# Side-chain swaps in a nanobody against a DUF3297 protein

A phenylalanine offers its aromatic ring from a loop of our target, a DUF3297 family protein from Siculibacillus lacustris. The site also takes in a short helix, several strands and other loops. Every structure and binding change here is a computer's prediction, not an observation.

The target sequence: MTDTPIPTEDTAADAAPADAAVAVETPPDRLAADPSSPYFNADFLQRGVGVRFKGVEKFNVEEYCVSESWVRLPVGKGTDRRGRPLLIKLTGDVEVWFK

The starting nanobody: QVQLQESGGGLVQAGGSLRLSCAASGSVSFIIKMGWYRQAPGKQRELLASIGRGGHPRYADSVKDRFTISRDNAKNTVYLQINSLKPEDTAVYYCNSEIFSSISTIVVYWGQGTQVTVSS

The two are predicted to dock like this:
Amino acid sequence: MTDTPIPTEDTAADAAPADAAVAVETPPDRLAADPSSPYFNADFLQRGVGVRFKGVEKFNVEEYCVSESWVRLPVGKGTDRRGRPLLIKLTGDVEVWFK
Amino acid sequence: QVQLQESGGGLVQAGGSLRLSCAASGSVSFIIKMGWYRQAPGKQRELLASIGRGGHPRYADSVKDRFTISRDNAKNTVYLQINSLKPEDTAVYYCNSEIFSSISTIVVYWGQGTQVTVSS
Repeated sequence: MTDTPIPTEDTAADAAPADAAVAVETPPDRLAADPSSPYFNADFLQRGVGVRFKGVEKFNVEEYCVSESWVRLPVGKGTDRRGRPLLIKLTGDVEVWFK
Repeated sequence: QVQLQESGGGLVQAGGSLRLSCAASGSVSFIIKMGWYRQAPGKQRELLASIGRGGHPRYADSVKDRFTISRDNAKNTVYLQINSLKPEDTAVYYCNSEIFSSISTIVVYWGQGTQVTVSS
């Protein structure tokens, strides 16, 4: 069996054929990776989004807001009773871009 | 961490049908898309169908008139109905899931596969 896991591969946006996401040049002001969040958007996430916090690129950001200058990150390996990661909110400059 | 378990494979005569199941467990609330693939001996694994959180299926052209993907959210299970089977459909069928582990990272999990053998 030849299995080629794709750790960060963008997958065609299957959740919705969203023409609006194709027209956008910068990521939204707020975006979340948790599908239960109102700020979740699979089309934007599947394009590949980079996040820099206080000048350092971060790969574990679960949610950000540029205008409010914060990110949410997991706290260690801990999870709540539903298996969702425990998050902490950190305040500081946020930059985002499509990769 | 997501675990996937395929079932429903087996031996079937040409022209027959099977319904494959892929049950997901673990961190299933974060799954954004599930897909079905197959791999015949000596060949590359190929995508057959996928279905996202919105329930919109997508199919490879080679199977779109014979295969149907569907999802039961209550059971966290995805199905592949495979109809009008031909000997060339003989393969191990795999399920996968995609999860956003963060804004910047997608992780893919695979099942162990289920054998489908179509006799002529």

Numbering runs sequentially along each chain, with no antibody scheme. All swaps are in the nanobody, mainly in its binding loops, CDR1 to CDR3. Each design is compared with the parent sequence, the best one up to that point.

1. Q: F30 in CDR1 rests against target D34, R84 and P85, while I103 in CDR3 nestles among target residues including L31, L45, V51 and Y64. What do F30D and I103F do? A: The design comes out behind in the prediction, with no reliable placement on the target. The ring may crowd the I103 pocket, or aspartate may repel target D34.

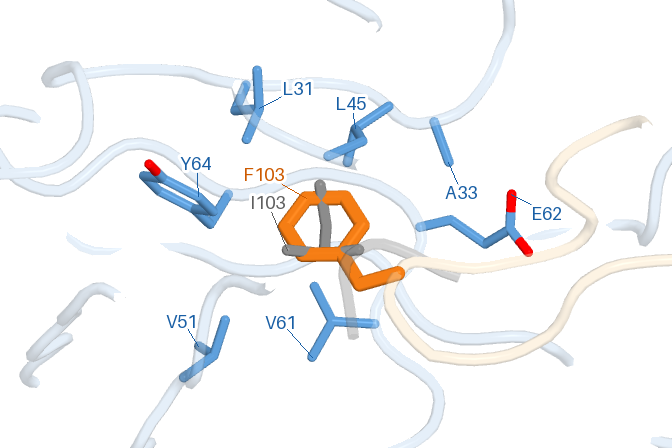
I103F among target L31, L45, V51 and Y64, with the old side chain gray, the new one orange and the target blue. Throughout, dashed lines are the polar contacts of just the one model drawn; a bond that most other predictions lack is treated as absent in the text.

2. Q: What about S29R with F30S, where S29 only grazes target P35 and R84? A: The prediction is essentially level, and the parent sequence stays. The nanobody shifts, R29 hydrogen-bonds to the backbone of target P35, and S30 just brushes the surface. The new bond may offset the lost ring.

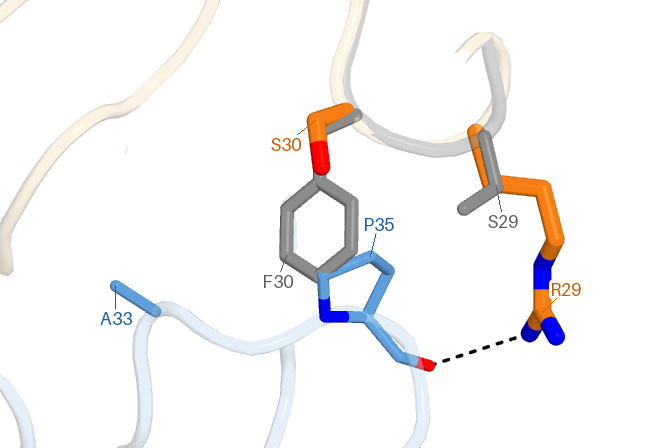
S29R and F30S near target A33 and P35, with the old binder overlaid on the new pose.

3. Q: Neither I51 in CDR2 nor V107 in CDR3 has a lasting hold on the target. How do I51H and V107Y fare? A: They are predicted to destabilize the complex, and its arrangement becomes uncertain. Contacts don't explain this, though either swap could disturb the nanobody's own packing.

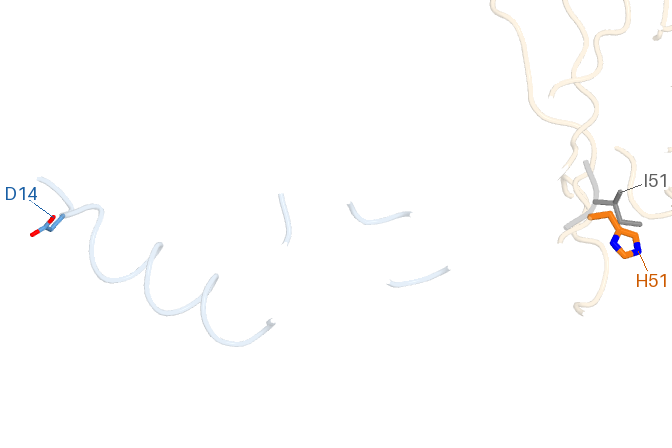
I51H, with target D14.

4. Q: R58 in CDR2 and E98 in CDR3 also stay clear of the target. What follows from R58N and E98G? A: This design falls behind in the prediction. Neither new residue reaches the target, but nanobody F100 loses touch with target A42. Glycine may loosen CDR3, although the swaps can't be separated.

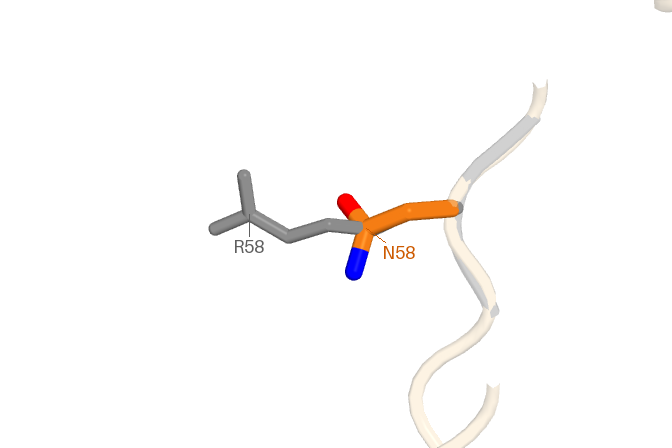
R58N, with the old binder overlaid on the new pose and no target residue close enough to draw.

5. Q: G55 in CDR2 lies off the interface, and F100 in CDR3 leans on target F40, A42, L45 and Q46. What happens with G55R and F100L? A: The pair comes out ahead in the prediction and becomes the parent sequence. R55 finds no partner, while L100 meets target A33 and L45. The nanobody shifts, bringing its F30 onto target F40 and A42 and its I32 onto target Q46. The smaller leucine may make room for this.

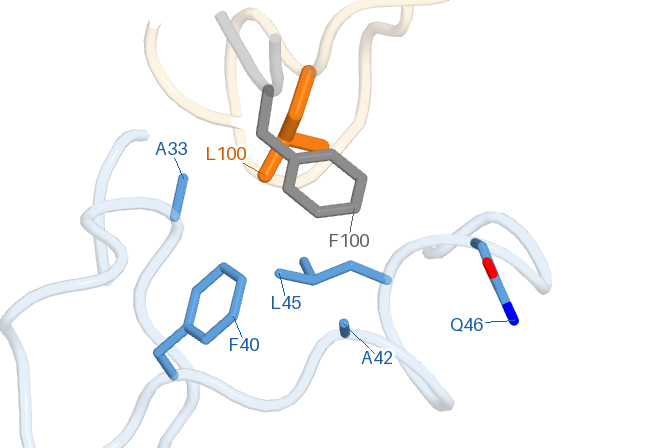
F100L beside target A33, F40, A42, L45 and Q46.

6. Q: P57 in CDR2 makes no regular contact with the target. Does P57G matter? A: It is predicted to stabilize the complex and is carried forward. G57 makes no contact either, so the interface offers no explanation. Trading rigid proline for flexible glycine may let the loop settle more comfortably.

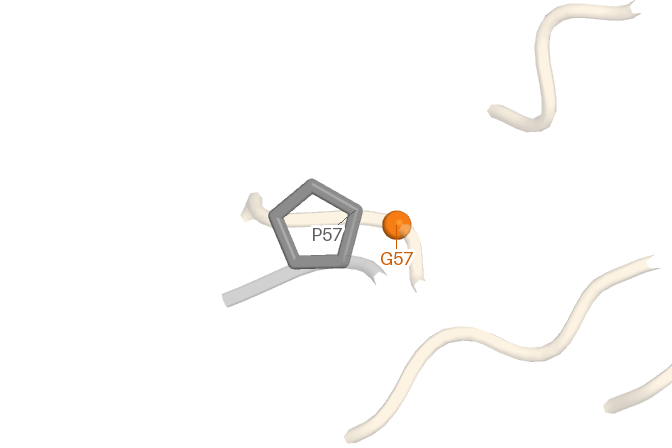
P57G, with no target residue close enough to draw.

7. Q: L100 now touches target A33 and L45. What does the reversal L100F do? A: The prediction puts it far behind. F100 recovers its contacts with target F40, A42, L45 and Q46, while nanobody F30 loses target A42. The two rings probably compete for one patch. This lone swap shows that the model prefers leucine here, even though phenylalanine touches more.

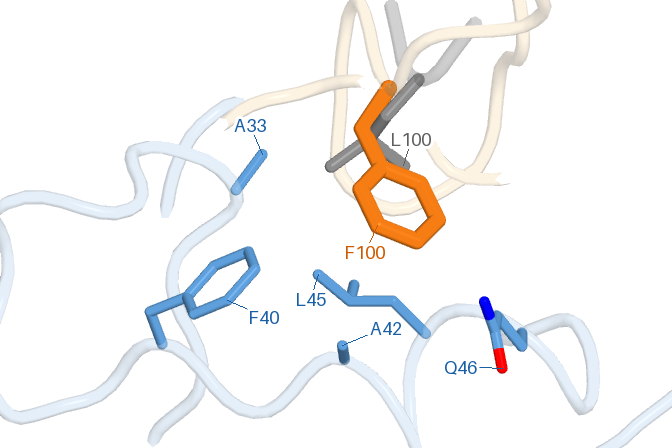
L100F beside target A33, F40, A42, L45 and Q46.

8. Q: S29 skims target P35, and G54 in CDR2 has no partner. How do S29N and G54F fare? A: Together they are predicted to stabilize the complex, giving a new parent sequence. N29 lies against target P35 and hydrogen-bonds to R84 and the A33 backbone, plausibly because its amide both donates and accepts. F54 grazes target D43, and nanobody R53 gains a hydrogen bond to target Q46. Either swap could contribute.

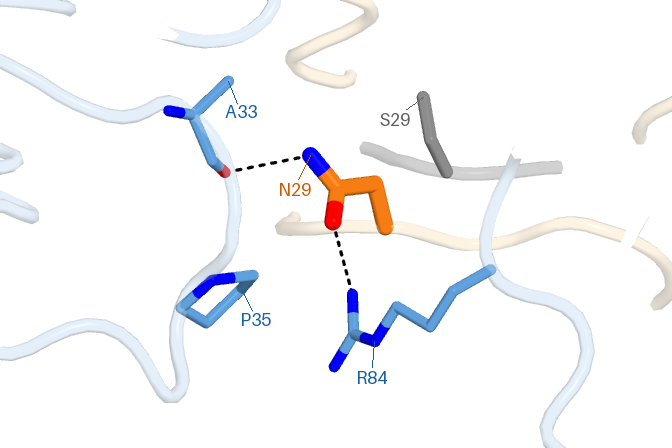
S29N with target A33, P35 and R84.

9. Q: R53 in CDR2 touches target A42, forms a salt bridge with D43 and hydrogen-bonds to Q46, while nanobody R58 stays out of reach. What of R53K and R58K? A: The design lands far behind in the prediction. Neither lysine holds the target. Charge is conserved, so arginine's reach and branched hydrogen-bonding head probably matter at 53, though R58K may share the cost.

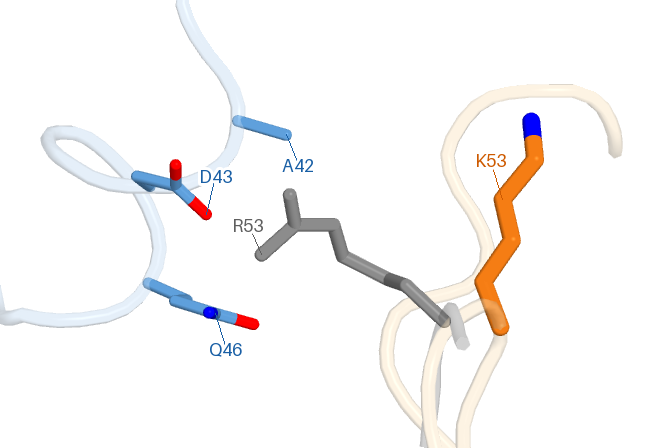
R53K near target A42, D43 and Q46.

10. Q: I51 still sits apart from the target. What does I51S do alone? A: It is predicted to destabilize the complex greatly. S51 makes no contact, nanobody R53 loses its bond to target Q46, and nanobody I106 now touches that glutamine. Isoleucine probably braces CDR2 from within, which would also fit design 3.

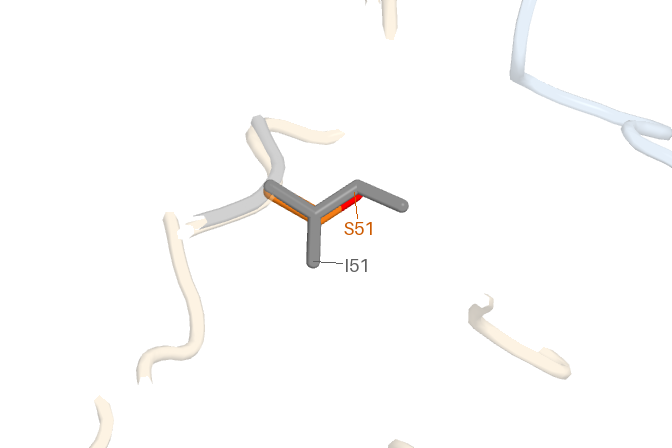
I51S, with the old binder overlaid on the new pose and no target residue close enough to draw.

11. Q: N29 bonds to target A33 and R84, and L100 rests on target A33 and L45. What comes of N29F with L100M? A: The pair comes out far behind in the prediction, and the model cannot place the nanobody with confidence. Phenylalanine can't make the amide's hydrogen bonds, and flexible methionine may fit less snugly than leucine.

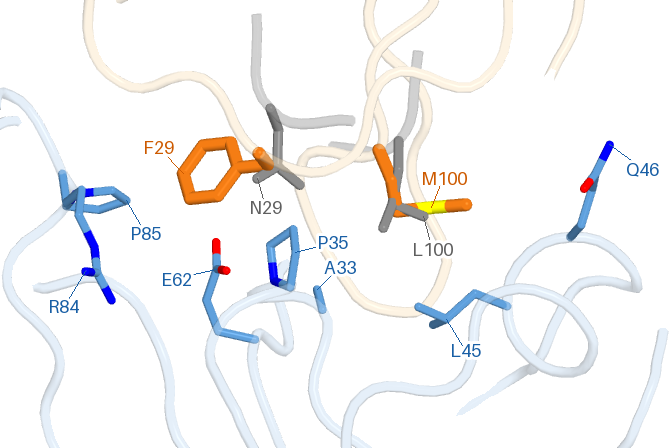
N29F and L100M near target A33, P35, L45 and R84.

12. Q: I103 fills its pocket and pairs backbones with target V61, while S104 hydrogen-bonds to target K99 and the V49 backbone. How about I103P and S104D? A: A large destabilization is predicted, with no dependable bound structure. Proline could disrupt the backbone pairing, and aspartate would bring charge to the rim of a greasy pocket.

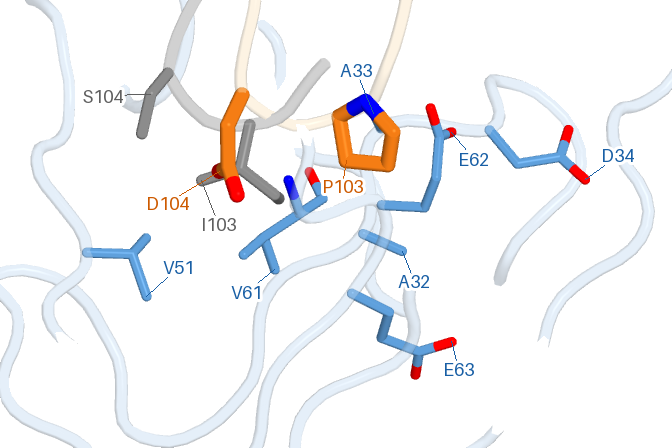
I103P and S104D laid onto the earlier design's pose, near target A33, V51, V61 and E62.

13. Q: F30 covers target P35, F40 and A42, and S104 bonds to target V49 and K99. What do F30I and S104M bring? A: This design trails far behind in the prediction, and its docking is uncertain. Isoleucine may cover the patch less well than a ring, or methionine, lacking serine's hydroxyl, may be too bulky beside the pocket.

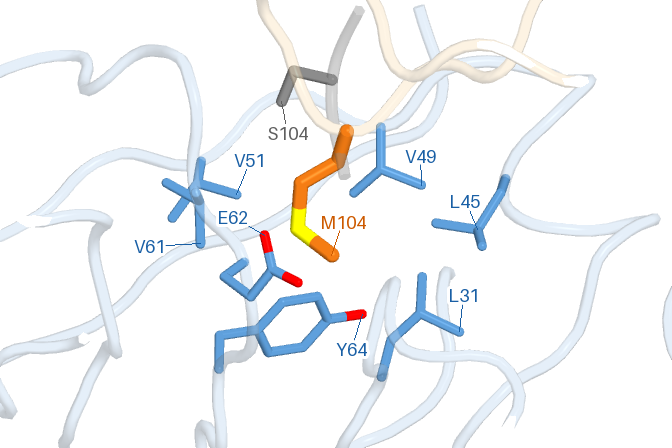
S104M near target L45, V49, V51 and V61.

14. Q: G52 in CDR2 is off the interface, while S102 in CDR3 touches target N60 and hydrogen-bonds to the F59 backbone. What happens with G52Q and S102F? A: They are predicted to destabilize the complex heavily. Q52 finds no partner, and F102 spreads over target F59 through E62 and P74 without serine's bond. Nanobody N29 loses its bond to target R84, and nanobody R53 its salt bridge to target D43. The added surface apparently can't repay those polar losses.

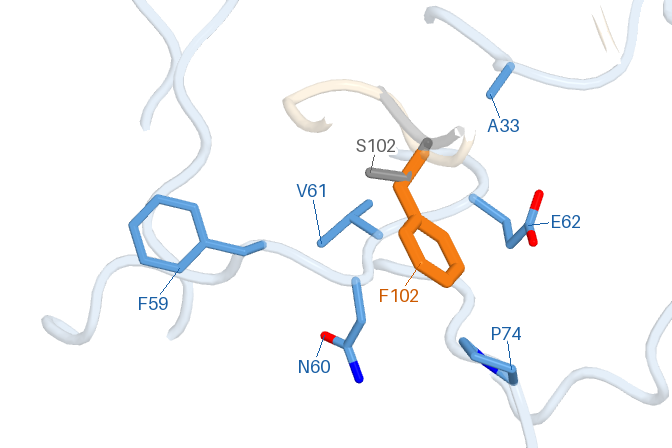
S102F against target F59, N60, V61, E62 and P74.

15. Q: F54 only brushes target D43. What does F54I change? A: It comes out behind in the prediction. I54 loses even that light touch. So small a contact explains little, but the result suggests that the ring played a part in design 8.

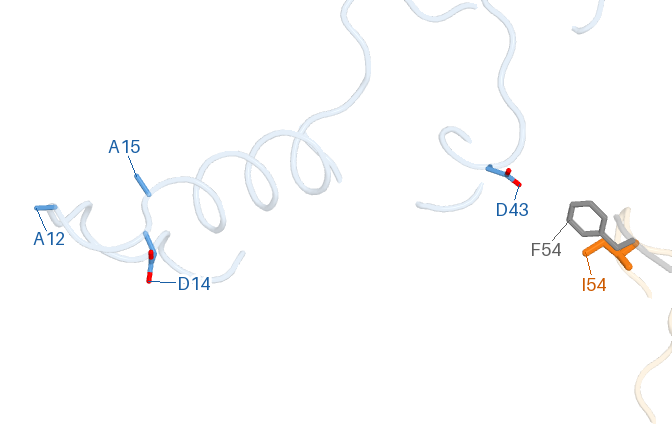
F54I with target A12, D14, A15 and D43.

16. Q: R53 engages target A42, D43 and Q46, and I103 occupies the pocket by target V51 and Y64. How do R53Y and I103F fare? A: The prediction leaves them far behind, with no trustworthy binding geometry. Tyrosine can't form the salt bridge, and the ring at 103 may be too large, as in design 1, although I103F is never tested alone.

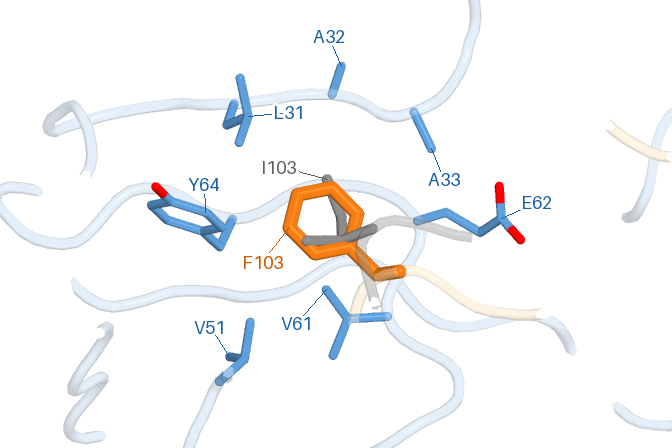
I103F among target L31, A33, V51, V61 and Y64.

17. Q: F30 lies across target P35, F40 and A42, and H56 in CDR2 has no firm contact. What about F30P and H56K? A: The pair is predicted to destabilize the complex severely. The nanobody shifts, P30 keeps only target P35, and K56 reaches nothing. Nanobody N29 lets go of target A33 and P35, and nanobody R53 of target A42. Proline may both shrink the contact and distort CDR1.

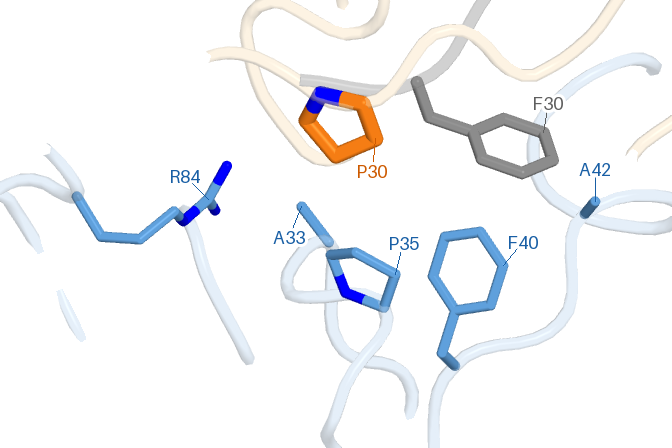
F30P near target A33, P35, F40, A42 and R84.

The best overall is design 8, which carries S29N, G54F, G55R, P57G and F100L. It comes out far ahead of the start in the prediction, with a confidently modelled interface.

Its sequence: QVQLQESGGGLVQAGGSLRLSCAASGSVNFIIKMGWYRQAPGKQRELLASIGRFRHGRYADSVKDRFTISRDNAKNTVYLQINSLKPEDTAVYYCNSEILSSISTIVVYWGQGTQVTVSS

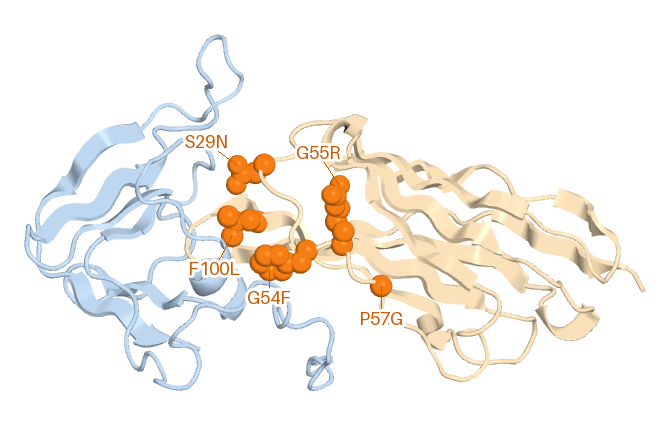
The final complex, with the target pale blue, the nanobody pale orange and side chains that differ from the start as orange spheres.

So what does this target want? The predictions favor a branched, greasy I103 in the pocket lined by target L31, L45, V51 and Y64, with its backbone paired to target V61. Around it, the small hydroxyl residues S102, S104 and T105 bond to the target backbone at F59 and V49. Leucine is preferred at nanobody position 100, apparently leaving target F40 and A42 to the ring of F30.

Among polar contacts, the predictions favor an amide at nanobody position 29 for target A33 and R84, and arginine at 53 for target D43 and Q46. Within CDR2 they prefer isoleucine at 51, phenylalanine at 54 and glycine at 57, despite little or no contact.

Avoid a ring at 100 and a small polar residue at 51. On the weaker evidence of paired swaps, also avoid rings at 102 or 103, proline at 30 or 103, bulk or charge at 104, and replacing R53, even with lysine.